Researcher: What surface of the target does this binder cover?

Modeller: Mostly loops and a neighbouring strand on a carboxypeptidase family protein from an unclassified Dokdonia. The 89-residue minibinder lays two helices against it. All structures and outcomes here are computed, and none is confirmed by experiment.

Researcher: The target sequence is: MKYLLYTIFFSLFISCSSDDGGEVADDVVCTTSVEPSFRITVRDAVDNSLLEGVTVTALENSFSAILALESPGVYIGPNERTGTYILSIEKVGYQTVTITEPQIVTLTENRCHVATIESTYQLEVN

The starting binder, our first reference, is: NHNFNFSGLAKLFKSKKARRRFNRKLSPLLRALNREAEDLKFLIQQLETMQKIFGPSPEVERMIEETKRDLETVQMLIEMTQAMMEAVA

Each design makes substitutions in the reference, meaning the best binder so far. Would you keep or drop Arg21Tyr with Leu77Phe?

Modeller: Either way; predicted binding hardly shifts, so the reference stays. Binder position 21 trades a hydrogen bond to the backbone of target Ser18 for packing against target Glu23. Binder Leu77 only grazes the target, and phenylalanine finds no lasting contact.

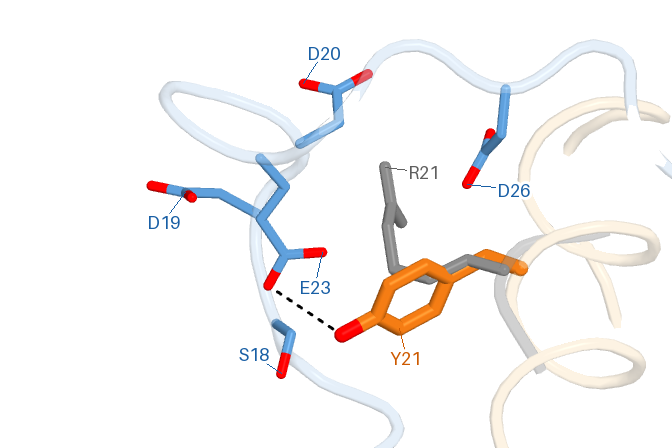
Arg21Tyr, with the old side chain gray, the new one orange, and target residues including Ser18 and Glu23 blue. These views use one predicted model apiece and draw its polar contacts as dashes; the text counts only contacts that most of the models share.

Researcher: Where does Glu38Gln land relative to the reference?

Modeller: Below it in the predictions. Binder Glu38 rests against target Phe63 and Pro78 and hydrogen-bonds to the backbone of target Asn79. Glutamine stays nearby but loses that bond and the Phe63 contact, which may explain the decline.

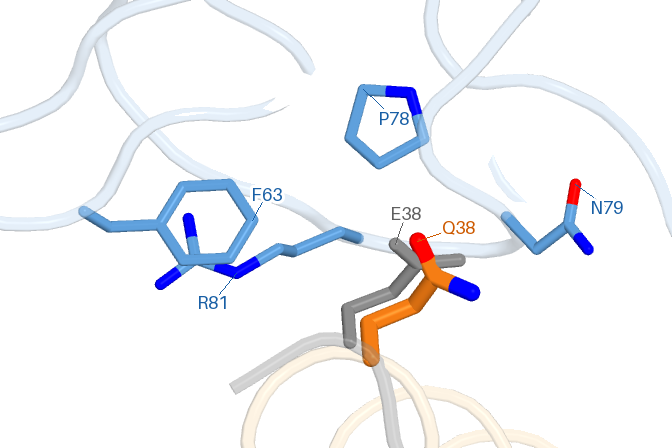
Glu38Gln beside target Phe63, Pro78 and Asn79.

Researcher: Is it true that Leu30Arg with Glu38Arg leaves binding unaffected?

Modeller: No, predicted binding drops sharply. In the reference, binder Leu30 brushes target Thr32 and binder Glu38 bonds to target Asn79. With both arginines the binder cannot be placed reliably, so neither can be singled out.

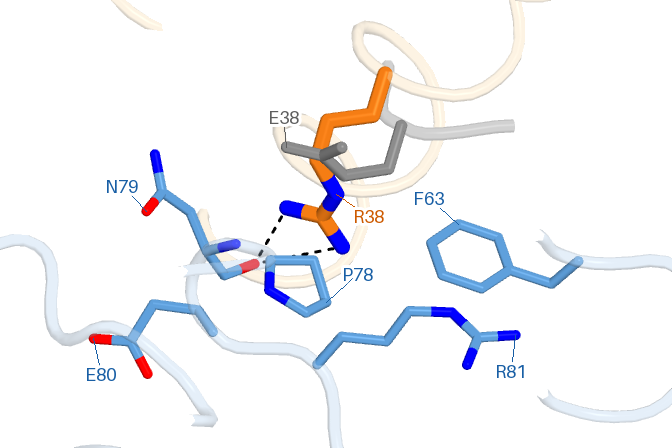
Glu38Arg beside target Phe63, Asn79 and Arg81.

Researcher: Briefly: Ser15Arg with Ser27Met, and binding?

Modeller: The pair is predicted to impair it. Binder loop residue 15 loses its hydrogen bond to target Asp19. On the first helix, Met27 lies against target Cys30, Cys112 and His113 but lacks serine's bond to the Cys112 backbone. Either lost bond could matter.

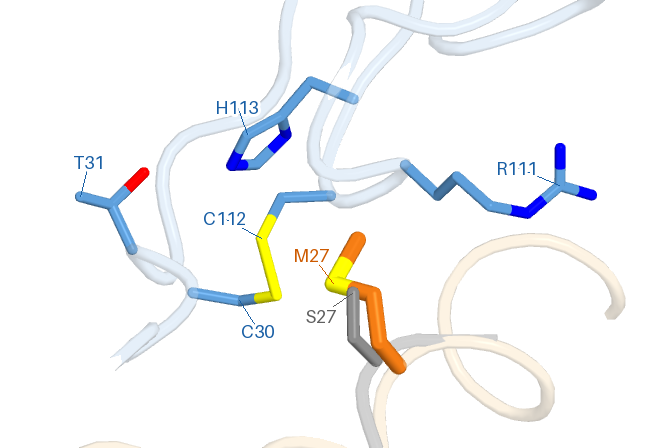
Ser27Met near target Cys30, Cys112 and His113.

Researcher: Would you keep or drop Asn23Ile with Glu38Tyr?

Modeller: Drop it; modelled binding suffers badly. Binder Asn23 and Glu38 hydrogen-bond to the target backbone at Cys30 and Asn79, respectively. Isoleucine's side chain cannot form such a bond and tyrosine is much bulkier, but the new complex is too uncertain to reveal a cause.

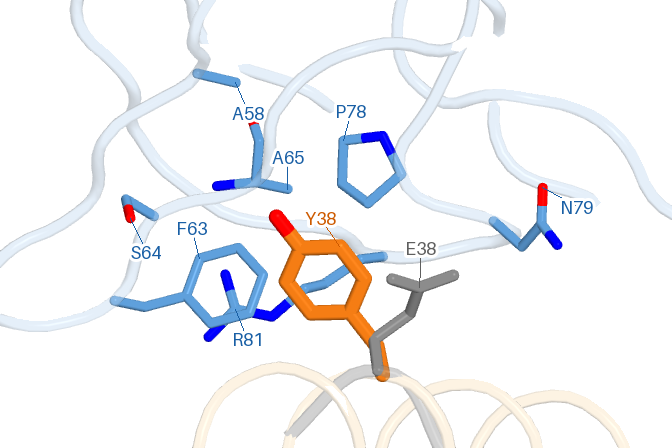
Glu38Tyr, laid onto the earlier design's pose, near target Phe63, Pro78 and Asn79.

Researcher: Where does Pro28Ile with Glu38Asn land?

Modeller: Above the reference in predicted binding, so both carry forward. Binder Asn38 keeps the contact with target Phe63 and the bond to target Asn79, using a shorter, neutral side chain. Position 28 has no stable target contact before or after, though removing proline may steady the first helix. Either substitution could be responsible, and the gain comes despite lost polar contacts at binder Ser27 and Arg35.

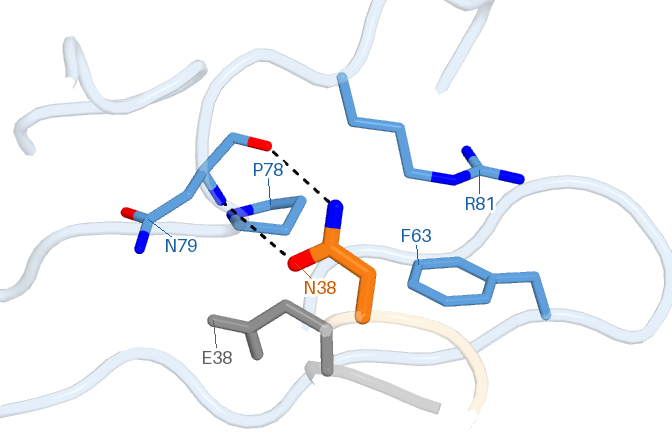
Glu38Asn beside target Phe63, Pro78 and Asn79.

Researcher: Does Gln45Met with Asp70Val leave binding unaffected?

Modeller: No, it is expected to drop. Binder Met45 still meets target Ser64 and Ile66, but without glutamine's hydrogen bond to Ser64. On the second helix, Val70 leans on target Met1, whereas aspartate skims target Lys2. Losing either polar group might be the cost.

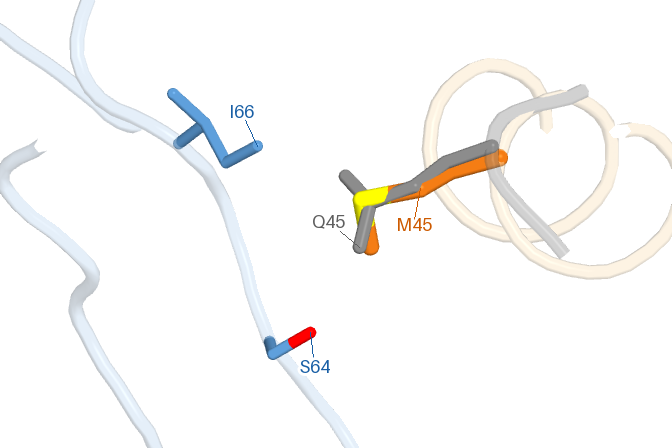
Gln45Met beside target Ser64 and Ile66.

Researcher: Briefly: Met85Asn and binding?

Modeller: It severely impairs predicted binding. Binder Met85, late in the second helix, packs against target Cys30, while asparagine touches target Thr32 instead. A long, nonpolar side chain seems to suit that cysteine far better than a short amide.

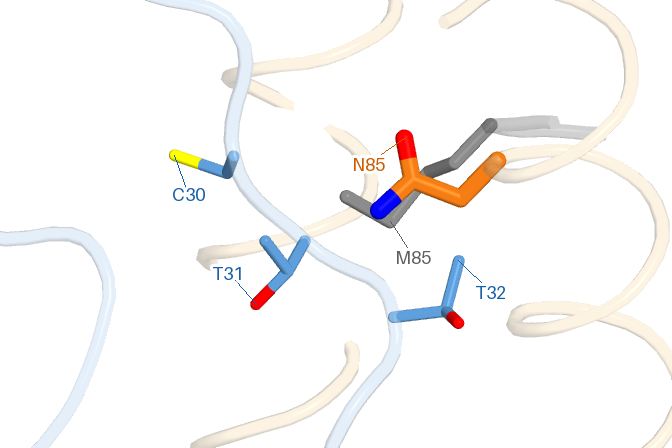
Met85Asn near target Cys30, Thr31 and Thr32.

Researcher: Would you keep or drop Gln45Glu?

Modeller: Drop it; computed binding suffers. Binder Gln45 hydrogen-bonds to target Ser64 and touches target Ile66, while glutamate retains only a faint Ser64 contact. The shapes are similar, so the added charge or missing hydrogen-bond donor probably matters.

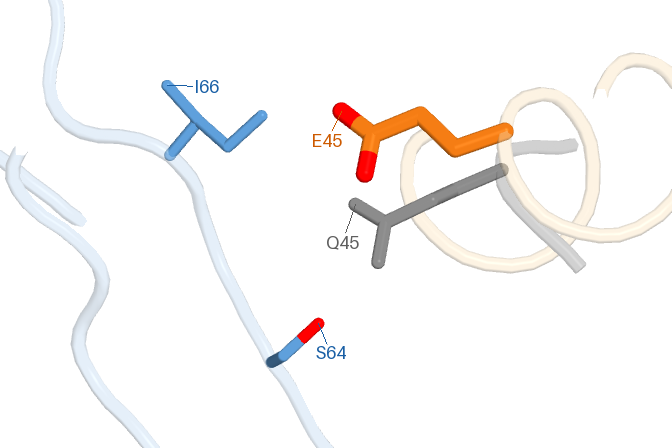
Gln45Glu beside target Ser64 and Ile66.

Researcher: Where does Asp70Ile land relative to the reference?

Modeller: Below it, by prediction. Binder Asp70 scarcely reaches target Lys2, and isoleucine scarcely reaches target Met1. These marginal contacts don't explain the loss.

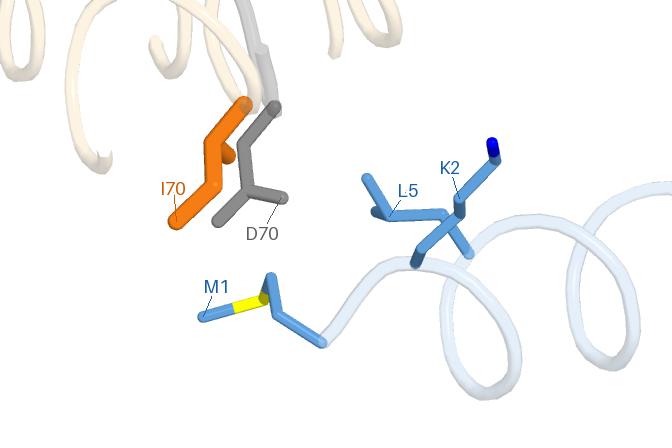
Asp70Ile near target Met1, Lys2 and Leu5.

Researcher: Is it true that Asn34Ala leaves binding unaffected?

Modeller: No, predicted binding rises, and this design becomes the reference. Binder Ala34 sits against target Asn79 and Glu80, as asparagine does. Nearby, binder Leu30 gains contact with target Val34, binder Arg31 meets target Glu80, and binder Ser27 regains its bond to target Cys112. Removing the polar amide may let this stretch of helix settle better.

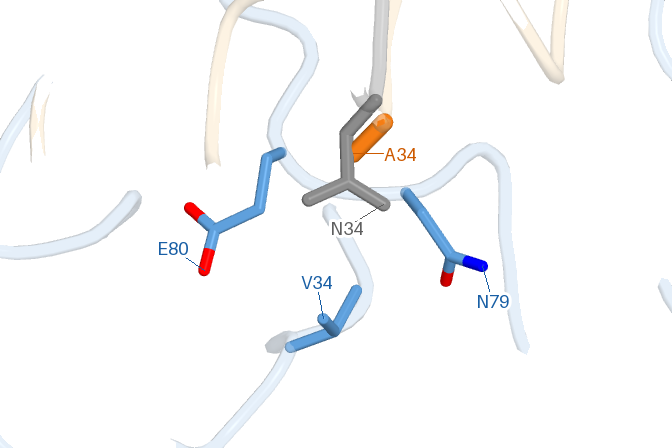
Asn34Ala beside target Val34, Asn79 and Glu80.

Researcher: Briefly: Phe22Gln with Ala34Leu?

Modeller: Essentially no effect on predicted binding, so the reference stays. Binder position 22 only skims the target either way. Binder Leu34 keeps target Glu80 and exchanges target Asn79 for Val34, while neighbouring contacts rearrange. The site appears to tolerate a larger nonpolar group.

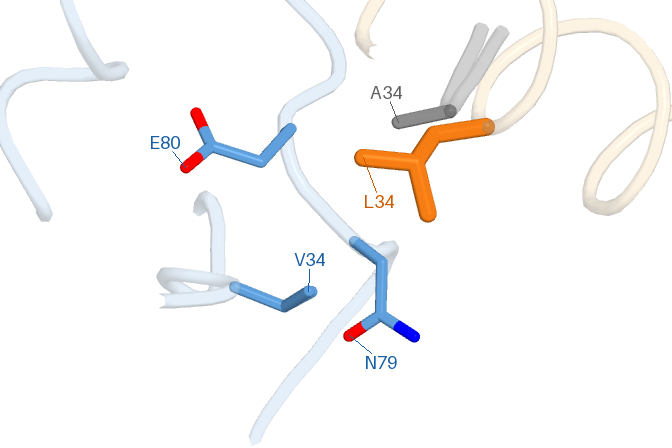
Ala34Leu beside target Val34, Asn79 and Glu80.

Researcher: Would you keep or drop Ala34Arg with Leu77Ile?

Modeller: Drop it; predicted binding suffers greatly. Binder Arg34 bonds to the backbone of target Thr32, but binder Ser27 loses its bond to target Cys112, and binder Leu30 leaves target Val34. Binder position 77 also loosens against target Leu5. The long, charged arginine may unsettle its neighbours, though its effect isn't isolated.

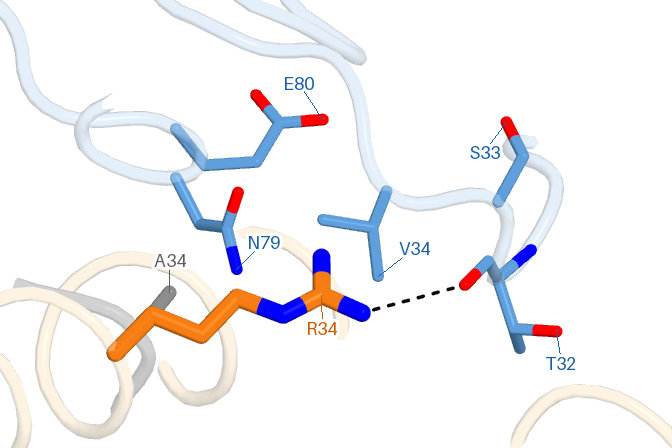
Ala34Arg near target Thr32, Val34 and Glu80.

Researcher: Where does Arg31Met with Met85Glu land?

Modeller: Far below the reference in the predictions, with no trustworthy placement. Binder Arg31 normally bonds to the target backbone at Arg111 and Cys112, and binder Met85 covers target Cys30 and Thr32. Removing hydrogen-bond donors at one site and adding charge at the other could both hurt.

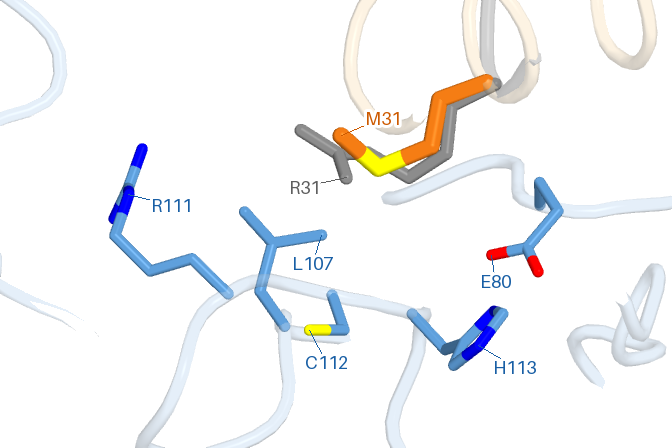
Arg31Met, laid onto the earlier design's pose, near target Glu80, Arg111 and Cys112.

Researcher: Does Leu30Lys leave binding unaffected?

Modeller: No, modelled binding falls steeply. Binder Leu30 makes a hydrophobic contact with target Val34. Lysine turns to target Thr32 and bonds to the backbone of target Ser33. That bond apparently cannot repay the lost packing and the cost of bringing a charge into the interface.

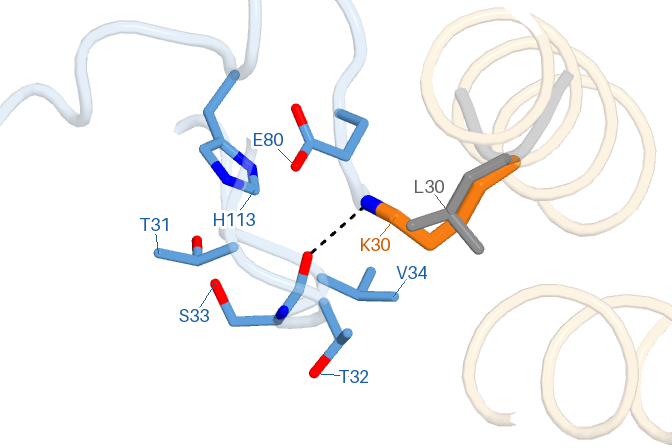
Leu30Lys near target Thr32, Ser33 and Val34.

Researcher: Briefly: Asn38Gln and binding?

Modeller: It is predicted to impair it heavily. Binder Gln38 still touches target Phe63 and Pro78 but loses the backbone bond to target Asn79. Glutamine also misses that bond when it replaces glutamate, which suggests that an amide fits here only at asparagine's shorter reach.

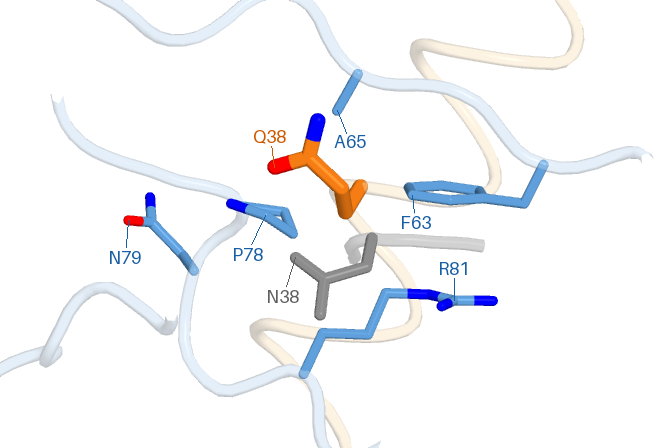
Asn38Gln beside target Phe63, Pro78 and Asn79.

Researcher: Would you keep or drop Asp39Asn with Asp70Glu?

Modeller: Either way; expected binding is about the same, and the reference stands. Binder position 39 just brushes target Phe63 in both forms. Binder Glu70 gives up aspartate's contact with target Met1, so that contact probably contributes little.

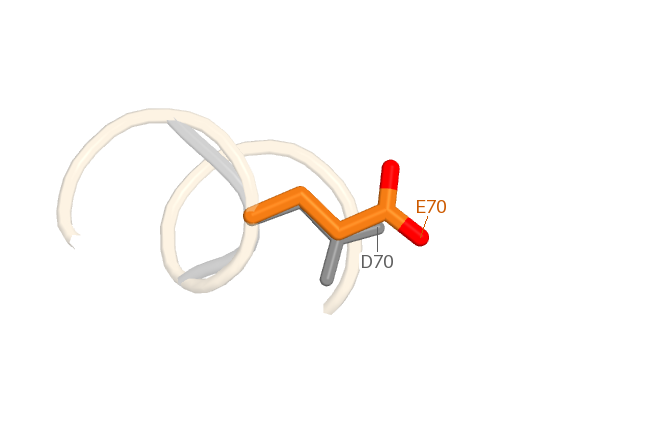
Asp70Glu, with the old binder laid onto the new pose and no target residue close enough to draw.

Researcher: Where does Asn38Leu with Phe42Val land?

Modeller: Far below the reference in predicted binding. Leucine cannot reproduce binder Asn38's bond to target Asn79, and valine is much smaller than binder Phe42, which spans target Ser62, Phe63 and Ser64. Both are plausible causes, but the design has no dependable bound arrangement to inspect.

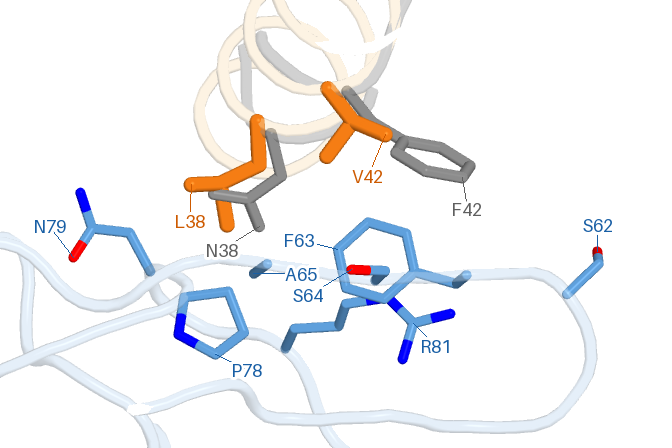
Asn38Leu and Phe42Val, laid onto the earlier design's pose, near target Ser62, Phe63, Ser64 and Asn79.

Researcher: Is it true that Ser27Asn with Lys52Arg leaves binding unaffected?

Modeller: No, predicted binding rises, and both carry forward. Binder Asn27 keeps serine's contact with target Cys30 and its backbone bond to target Cys112, and now packs against Cys112 too. Binder Arg24 gains target Val24, although binder Arg31 loses its bond to target Arg111. Neither residue at binder position 52 holds a target contact, so Asn27 is the likelier contributor, though it isn't tested alone.

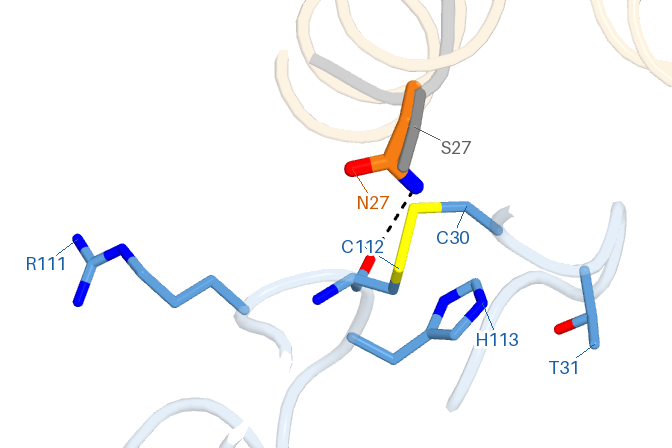
Ser27Asn near target Cys30, Arg111 and Cys112.

Researcher: Which design is best overall?

Modeller: That one, combining Ser27Asn, Pro28Ile, Asn34Ala, Glu38Asn and Lys52Arg. It is predicted to bind far better than the start, with a confidently modelled interface. Its sequence is: NHNFNFSGLAKLFKSKKARRRFNRKLNILLRALAREANDLKFLIQQLETMQRIFGPSPEVERMIEETKRDLETVQMLIEMTQAMMEAVA

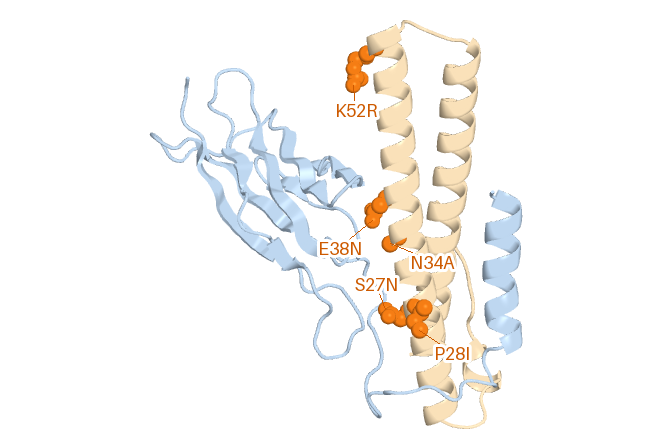
The whole final complex, with the target pale blue, the binder pale orange, and side chains that differ from the start as orange spheres.

Researcher: What does this target want from a binder?

Modeller: The predictions favor a first helix whose polar side chains reach the backbone of the target's loops: binder Asn23 to target Cys30, binder Asn27 and Arg31 to target Cys112, and binder Asn38 to target Asn79. The evidence is clearest at binder position 38, where even lengthening asparagine to glutamine is costly.

They also favor nonpolar packing, with binder Leu30 on target Val34 and binder Met85 on target Cys30 and Thr32. Binder position 34 suits alanine and seems to tolerate leucine. Along the target's strand, binder position 45 does better with glutamine than glutamate, and binder Phe42 covers target Phe63, though its separate contribution is unknown.

They disfavor lysine at binder position 30, asparagine at 85 and, for unclear reasons, isoleucine at 70. Designs with arginine at 34 or 38 also fare poorly, though always alongside another substitution. Overall, the predictions favor preserving both the backbone bonds and the hydrophobic packing over trading one for the other.